# Tuning a helical minibinder against MraZ

Target, the transcriptional regulator MraZ: MFIGEYRFSMDAKGRVSIPTKFREELGEVFYITKGFDTCLFVYSAGEWERFMQKLDAARLSSKDSRKIQRFFLAASTECSIDKQGRVLLSAPQREYAGIEKDVVIIGVSNRLEIWAEDAWRSYVENEETDISGLADRMEDLEL

Starting binder, 64 residues: SEESDEKIALIRFALIVAIDDAENFIENGGYPDSAFLKVLKKMKKLLQQLDSEEFKKVLKAILS

The binder's first helix lies across a hydrophobic patch formed by target Phe36, Phe51, Leu55, Ile68 and Phe72, with Lys54, Lys67 and Arg111 around it. Its second and third helices meet the target's C-terminal stretch, including Leu134, Met138 and Leu143. All structures and binding effects here are model predictions, so experiments could tell a different story.

Every mutation is on the binder, and each trial is compared with the parent, meaning the best design so far.

## The Phe36 patch and the third helix

A14K ranks lower than the starting design. Binder Ala14 rests against target Phe36, whereas the lysine variant cannot be placed reliably. A long, charged side chain may be hard to accommodate in this parent, but there are no new contacts to check that against.

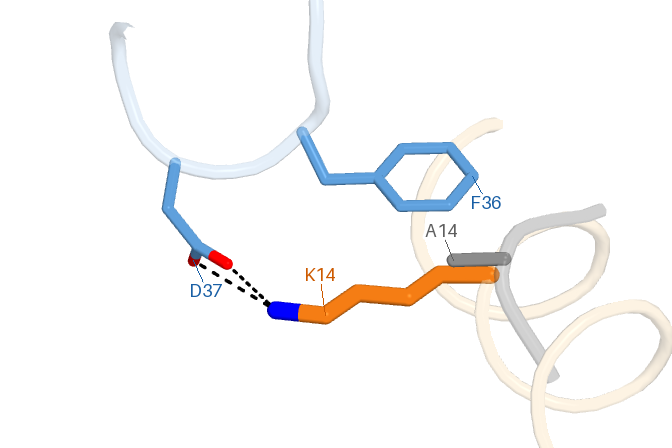
A14K beside target Phe36 and Asp37, with the old side chain gray, the new one orange and target residues blue. The close-ups each come from a single predicted structure, whose polar contacts are dashed; the text follows the consensus of the predictions, so the two can differ.

F55Y leaves predicted affinity about the same and is not kept. Either ring lies against target Met138 and Leu143, so the added hydroxyl appears to contribute little.

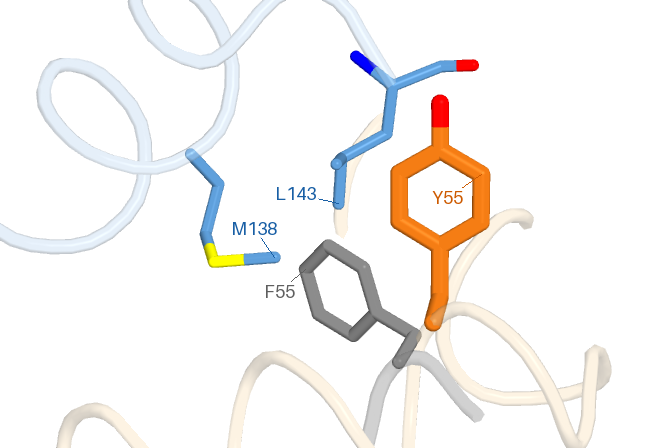
F55Y with target Met138 and Leu143.

A18E is predicted to stabilize the complex and becomes the parent. Binder Ala18 has no consistent partner, while glutamate reaches target Phe36 and forms a salt bridge with Arg111. That charge pair probably outweighs the loss of two contacts, binder Leu10 with target Phe36 and binder Ile16 with target Ala58.

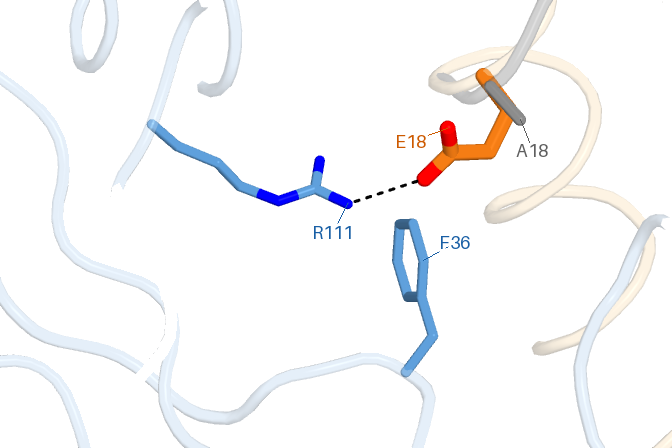
A18E with target Phe36 and Arg111.

Tried on this new parent, A14K again ranks lower. The lysine touches target Phe36, but the binder shifts: its Glu18 loses target Phe36 and Arg111, and its Leu15 leaves target Ile131. New hydrogen bonds to target Ala57 and Asp64 apparently do not compensate.

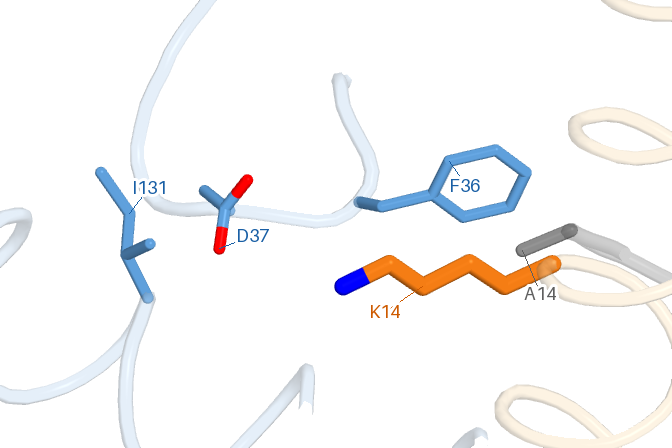
A14K with target Phe36, Asp37 and Ile131.

With L10M/K44E, predicted affinity is higher, and both mutations carry forward. Binder Met10 keeps leucine's contacts with target Ile68, Phe71 and Phe72 and adds Phe36, as suits a flexible chain among aromatic rings. Binder Glu2 also gains a salt bridge to target Lys63. Position 44 has no lasting contact either way, though the trial cannot separate the two mutations.

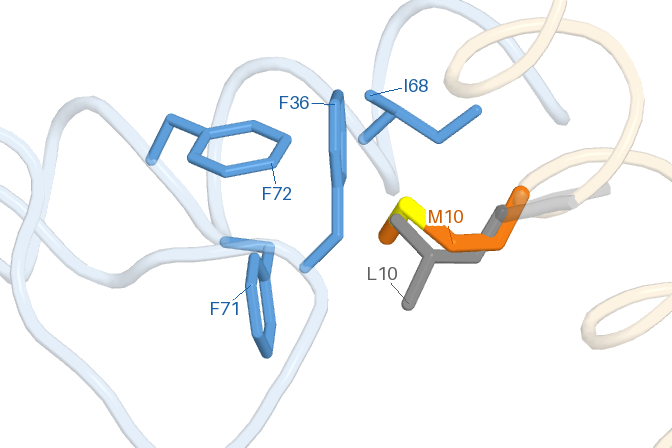
L10M among target Phe36, Ile68, Phe71 and Phe72.

M10I is predicted to destabilize the complex. Of methionine's partners, isoleucine retains only target Phe71, and binder Glu2 loses its salt bridges to target Lys63 and Lys67. Both side chains are hydrophobic, so the likely problem is shape: isoleucine is shorter and branches near the backbone.

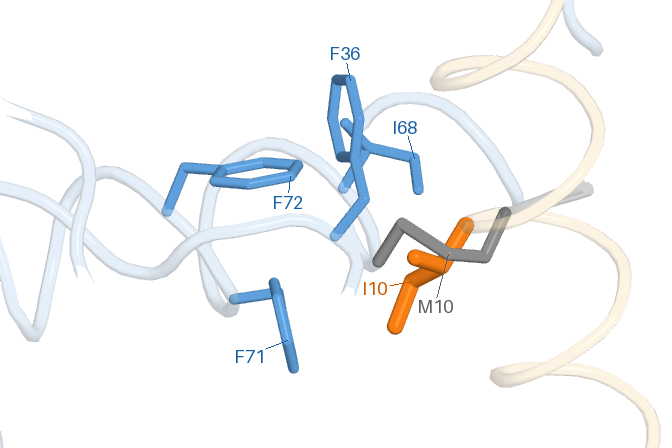
M10I among target Phe36, Ile68, Phe71 and Phe72.

## Along the first helix, from the Asn110 loop to Asp64

D21A ranks higher and is kept. Binder Asp21 forms salt bridges with target Lys54 and Arg111 and a hydrogen bond with Asn110, while alanine only grazes the target loop from Ser109 to Arg111. The lost contacts do not explain a gain. Possibly Asp21 is costly to strip of water, or crowds the binder's other acids, Glu18 and Asp20.

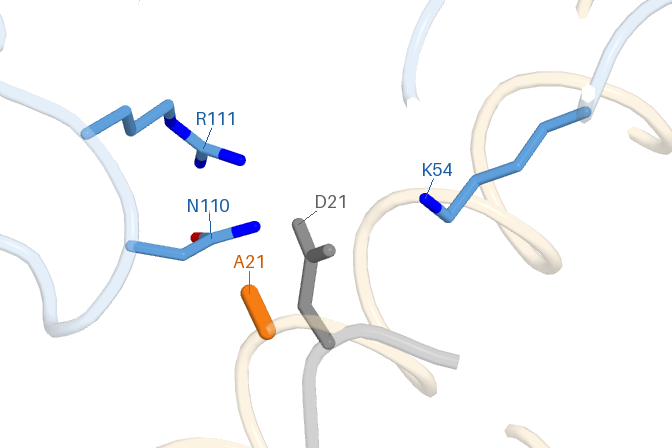
D21A with target Lys54, Asn110 and Arg111.

A21G/M43F lowers predicted affinity. Binder Gly21 still skims the loop, and Phe43 reaches target Leu134 and Met138 where methionine had no regular partner. Glycine's tendency to weaken helices could outweigh that packing, but either mutation may be responsible.

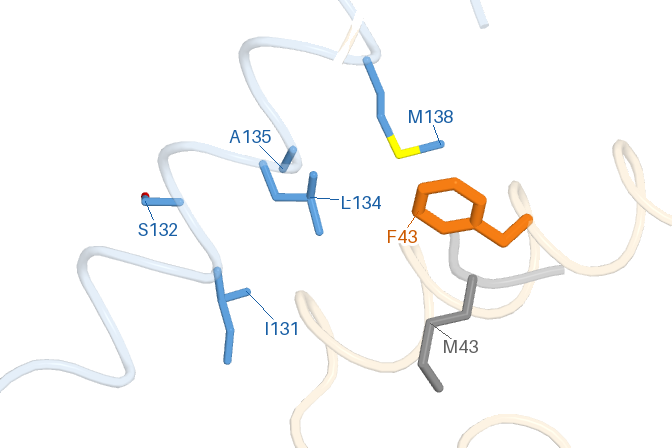
M43F near target Ile131, Leu134, Ala135 and Met138.

V17D ranks far below the parent. Binder Val17 sits against target Phe36 and Phe51, and with aspartate no dependable binding arrangement emerges. Burying a carboxylate against two aromatic rings is probably too costly.

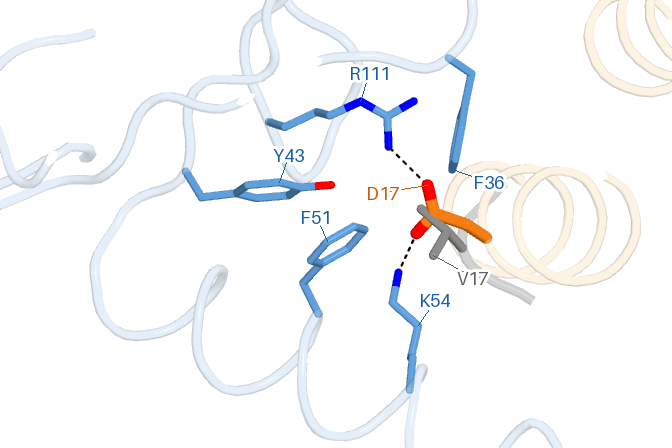
V17D near target Phe36, Phe51, Lys54 and Arg111.

For A9Y/N28H, predicted affinity is lower. Binder Tyr9 keeps alanine's contact with target Asp64 but trades Leu60 for Ile68, which binder Phe13 loses. Binder Asp5 and Glu6 also end up near the like-charged target Asp64. Position 28 touches target Met1 before and after. Crowding by tyrosine is plausible, though it is not tested alone.

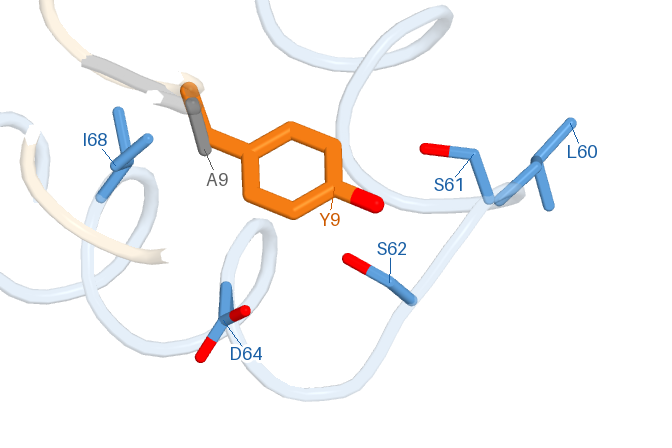
A9Y near target Leu60, Asp64 and Ile68.

## The C-terminal stretch and the central patch

L46R is predicted to destabilize the complex severely. Binder Leu46 nestles against target Ala135 and Met138, while arginine pairs with target Asp37 in a shifted complex. Binder Leu15 and Lys42 lose their packing against target Ile131 and Asp136, respectively. The salt bridge seems a poor exchange for the original hydrophobic fit.

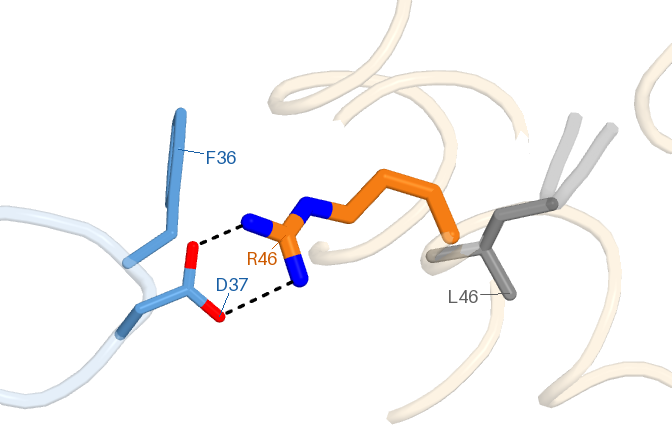
L46R with target Phe36 and Asp37, the old binder overlaid on the new pose.

N28K ranks lower. Lysine touches target Met1 as asparagine does, but the binder moves, separating its Lys42 from target Asp136 and its Leu46 from target Ala135. The cost may therefore arise far from the mutation.

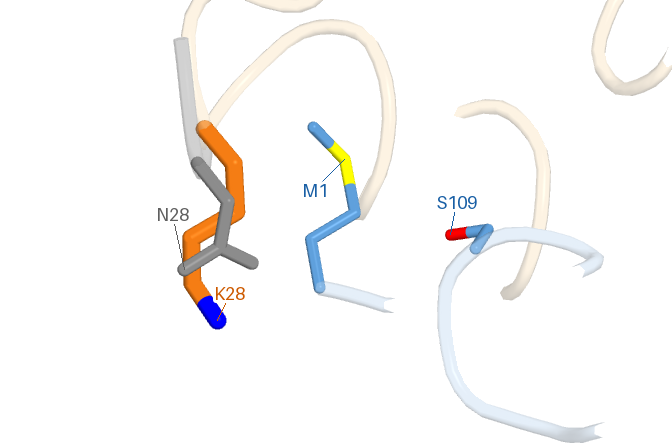
N28K with target Met1 and Ser109.

Predicted affinity falls sharply with V17R. Valine's fit against target Phe36 and Phe51 gives way to a complex that cannot be modelled with confidence. Since both charges fare badly, this position most likely needs a nonpolar side chain.

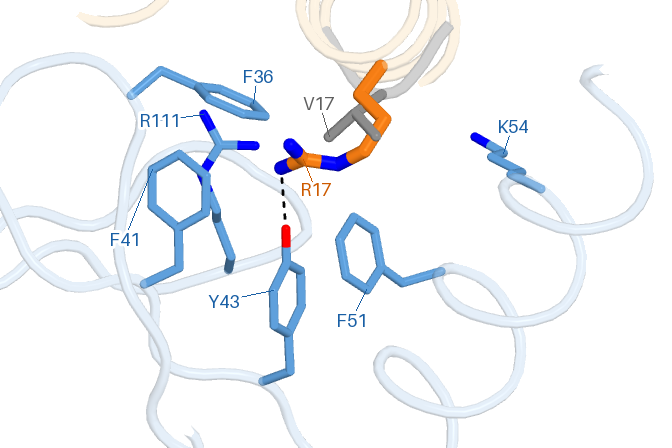
V17R near target Phe36, Phe41, Tyr43 and Phe51.

A14M/F55I ranks below the parent. Binder Met14 adds target Phe41 to the Phe36 contact, while Ile55 touches target Leu141 in place of Met138 and Leu143. The binder shifts, and its Leu15 leaves target Ile131. Extra bulk at 14, the missing ring at 55, or both could be the cause.

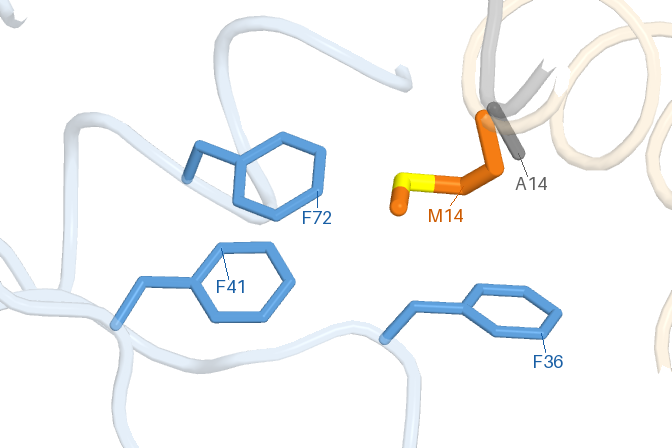
A14M with target Phe36, Phe41 and Phe72.

L15I/K42R makes no appreciable difference to the ranking, so the parent stays. Binder position 15 still touches target Ile131. Arg42 preserves lysine's salt bridge to target Asp136 and adds one to Glu139, a reminder that an extra charge pair need not improve a design.

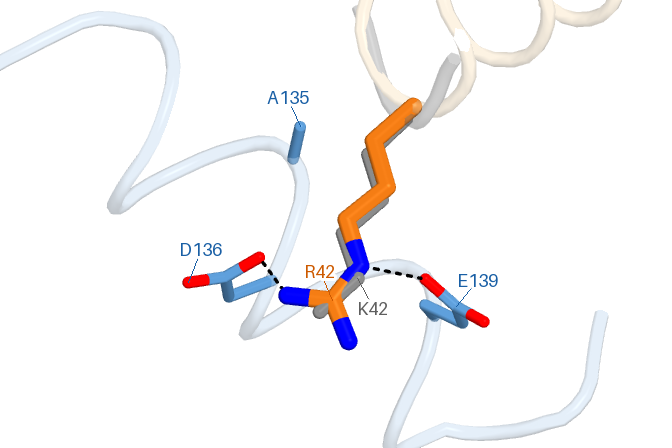
K42R with target Ala135, Asp136 and Glu139.

M10F/E44K gives much lower predicted affinity. Binder Phe10 retains target Phe36, Phe71 and Phe72 but loses Ile68, and the restored Lys44 finds no stable partner. A rigid ring may fit less well than methionine, although the charge reversal could also contribute.

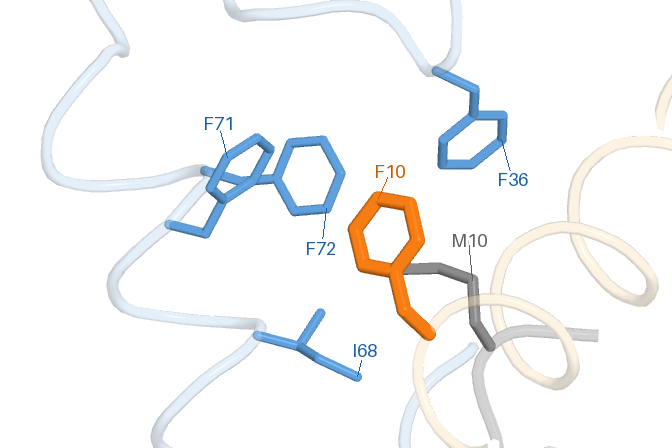
M10F among target Phe36, Ile68, Phe71 and Phe72.

## The polar rim

A14K/N24H ranks higher, and the pair joins the parent. Binder Lys14 keeps the contact with target Phe36, adds Ile131 and forms a salt bridge with Asp37. Binder His24 preserves asparagine's hydrogen bond to target Ser109 and contact with Asn110, and also leans against Met1 and Ser109.

Lysine can lay its hydrocarbon stem along a ring while its tip reaches an acid. Yet A14K alone ranks lower on two earlier parents, so its fit here may depend on His24 or on the intervening mutations. Neither member of the pair can be credited separately.

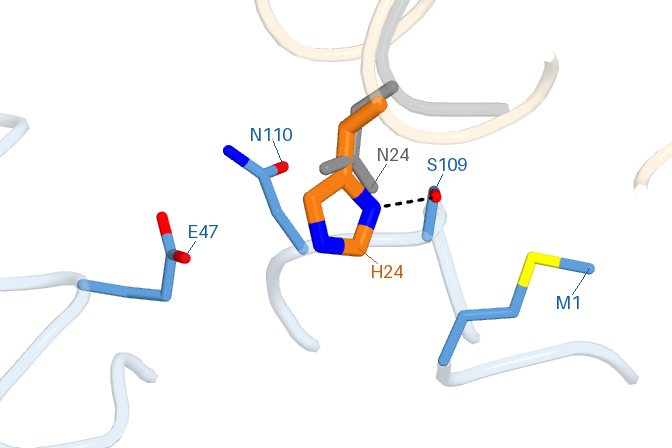
N24H with target Met1, Glu47, Ser109 and Asn110.

Q49E is predicted to weaken binding. Binder Gln49 makes a hydrogen bond to the backbone of target Leu143, whereas glutamate holds no contact. A likely reason is that the amide can donate a hydrogen bond and the carboxylate cannot. Binder Lys42 also loses its hydrogen bond to target Ser132.

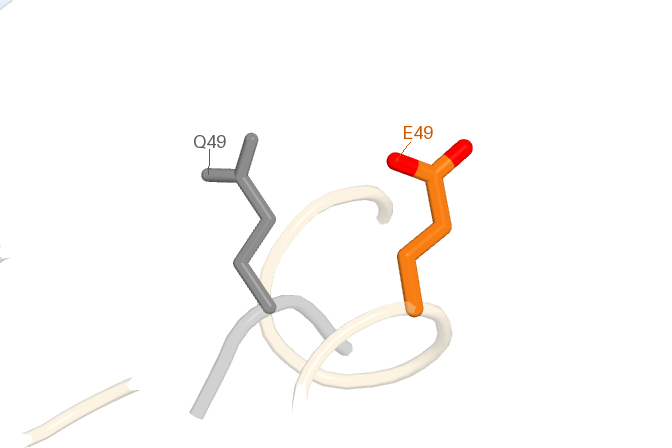
Q49E with the old binder overlaid on the new pose and no target residue near enough to draw.

V39K ranks about level with the parent and is not adopted. Binder Val39 only brushes target Ser132, while lysine forms a salt bridge with target Asp130. Binder Lys42 gives up its hydrogen bond to target Ser132, so gain and loss may cancel.

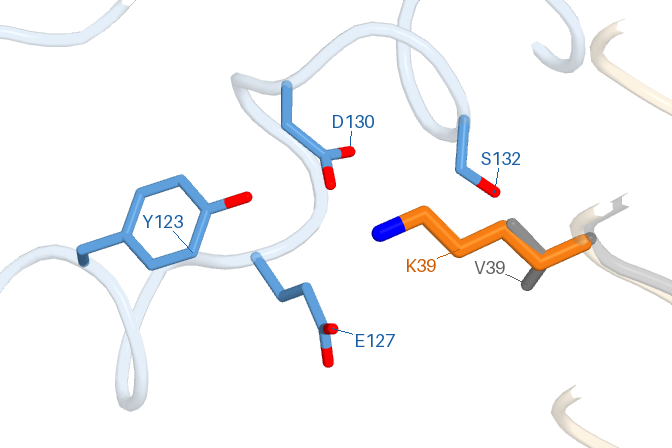
V39K with target Tyr123, Glu127, Asp130 and Ser132.

## The whole interface

The best design carries L10M/A14K/A18E/D21A/N24H/K44E. It ranks far above the start, and its interface is predicted with confidence.

Final binder: SEESDEKIAMIRFKLIVEIDAAEHFIENGGYPDSAFLKVLKKMEKLLQQLDSEEFKKVLKAILS

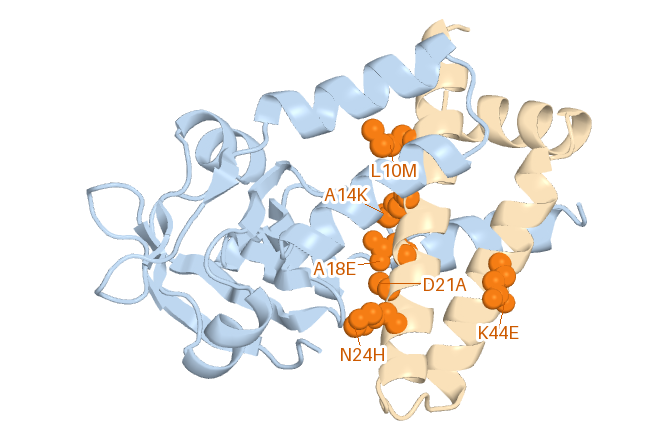
The final complex, with the target pale blue, the binder pale orange and side chains that differ from the start as orange spheres.

The predictions favor a binder whose first helix covers the target's aromatic patch with well-fitted hydrophobic side chains. That means flexible methionine at 10, nonpolar valine at 17, and Phe13, which is never mutated but packs broadly between them. Against the target's C-terminal stretch, they favor leucine over arginine at binder position 46, accept either phenylalanine or tyrosine at 55, and prefer an amide at 49.

Around that core, the favored binder has glutamate at 18 to pair with target Arg111, and alanine in place of aspartate at 21. Binder Lys14, reaching target Asp37, is favored only as tested together with His24, which lies against the target's Ser109 loop.

The clearest things to avoid are charge at binder position 17 and arginine at 46. Isoleucine at 10, lysine at 28 and glutamate at 49 also lower predicted affinity, and the pair containing Phe10 lowers it greatly. Extra salt bridges from positions 39 and 42 come with no predicted gain, so judge each new contact by what the rest of the interface keeps.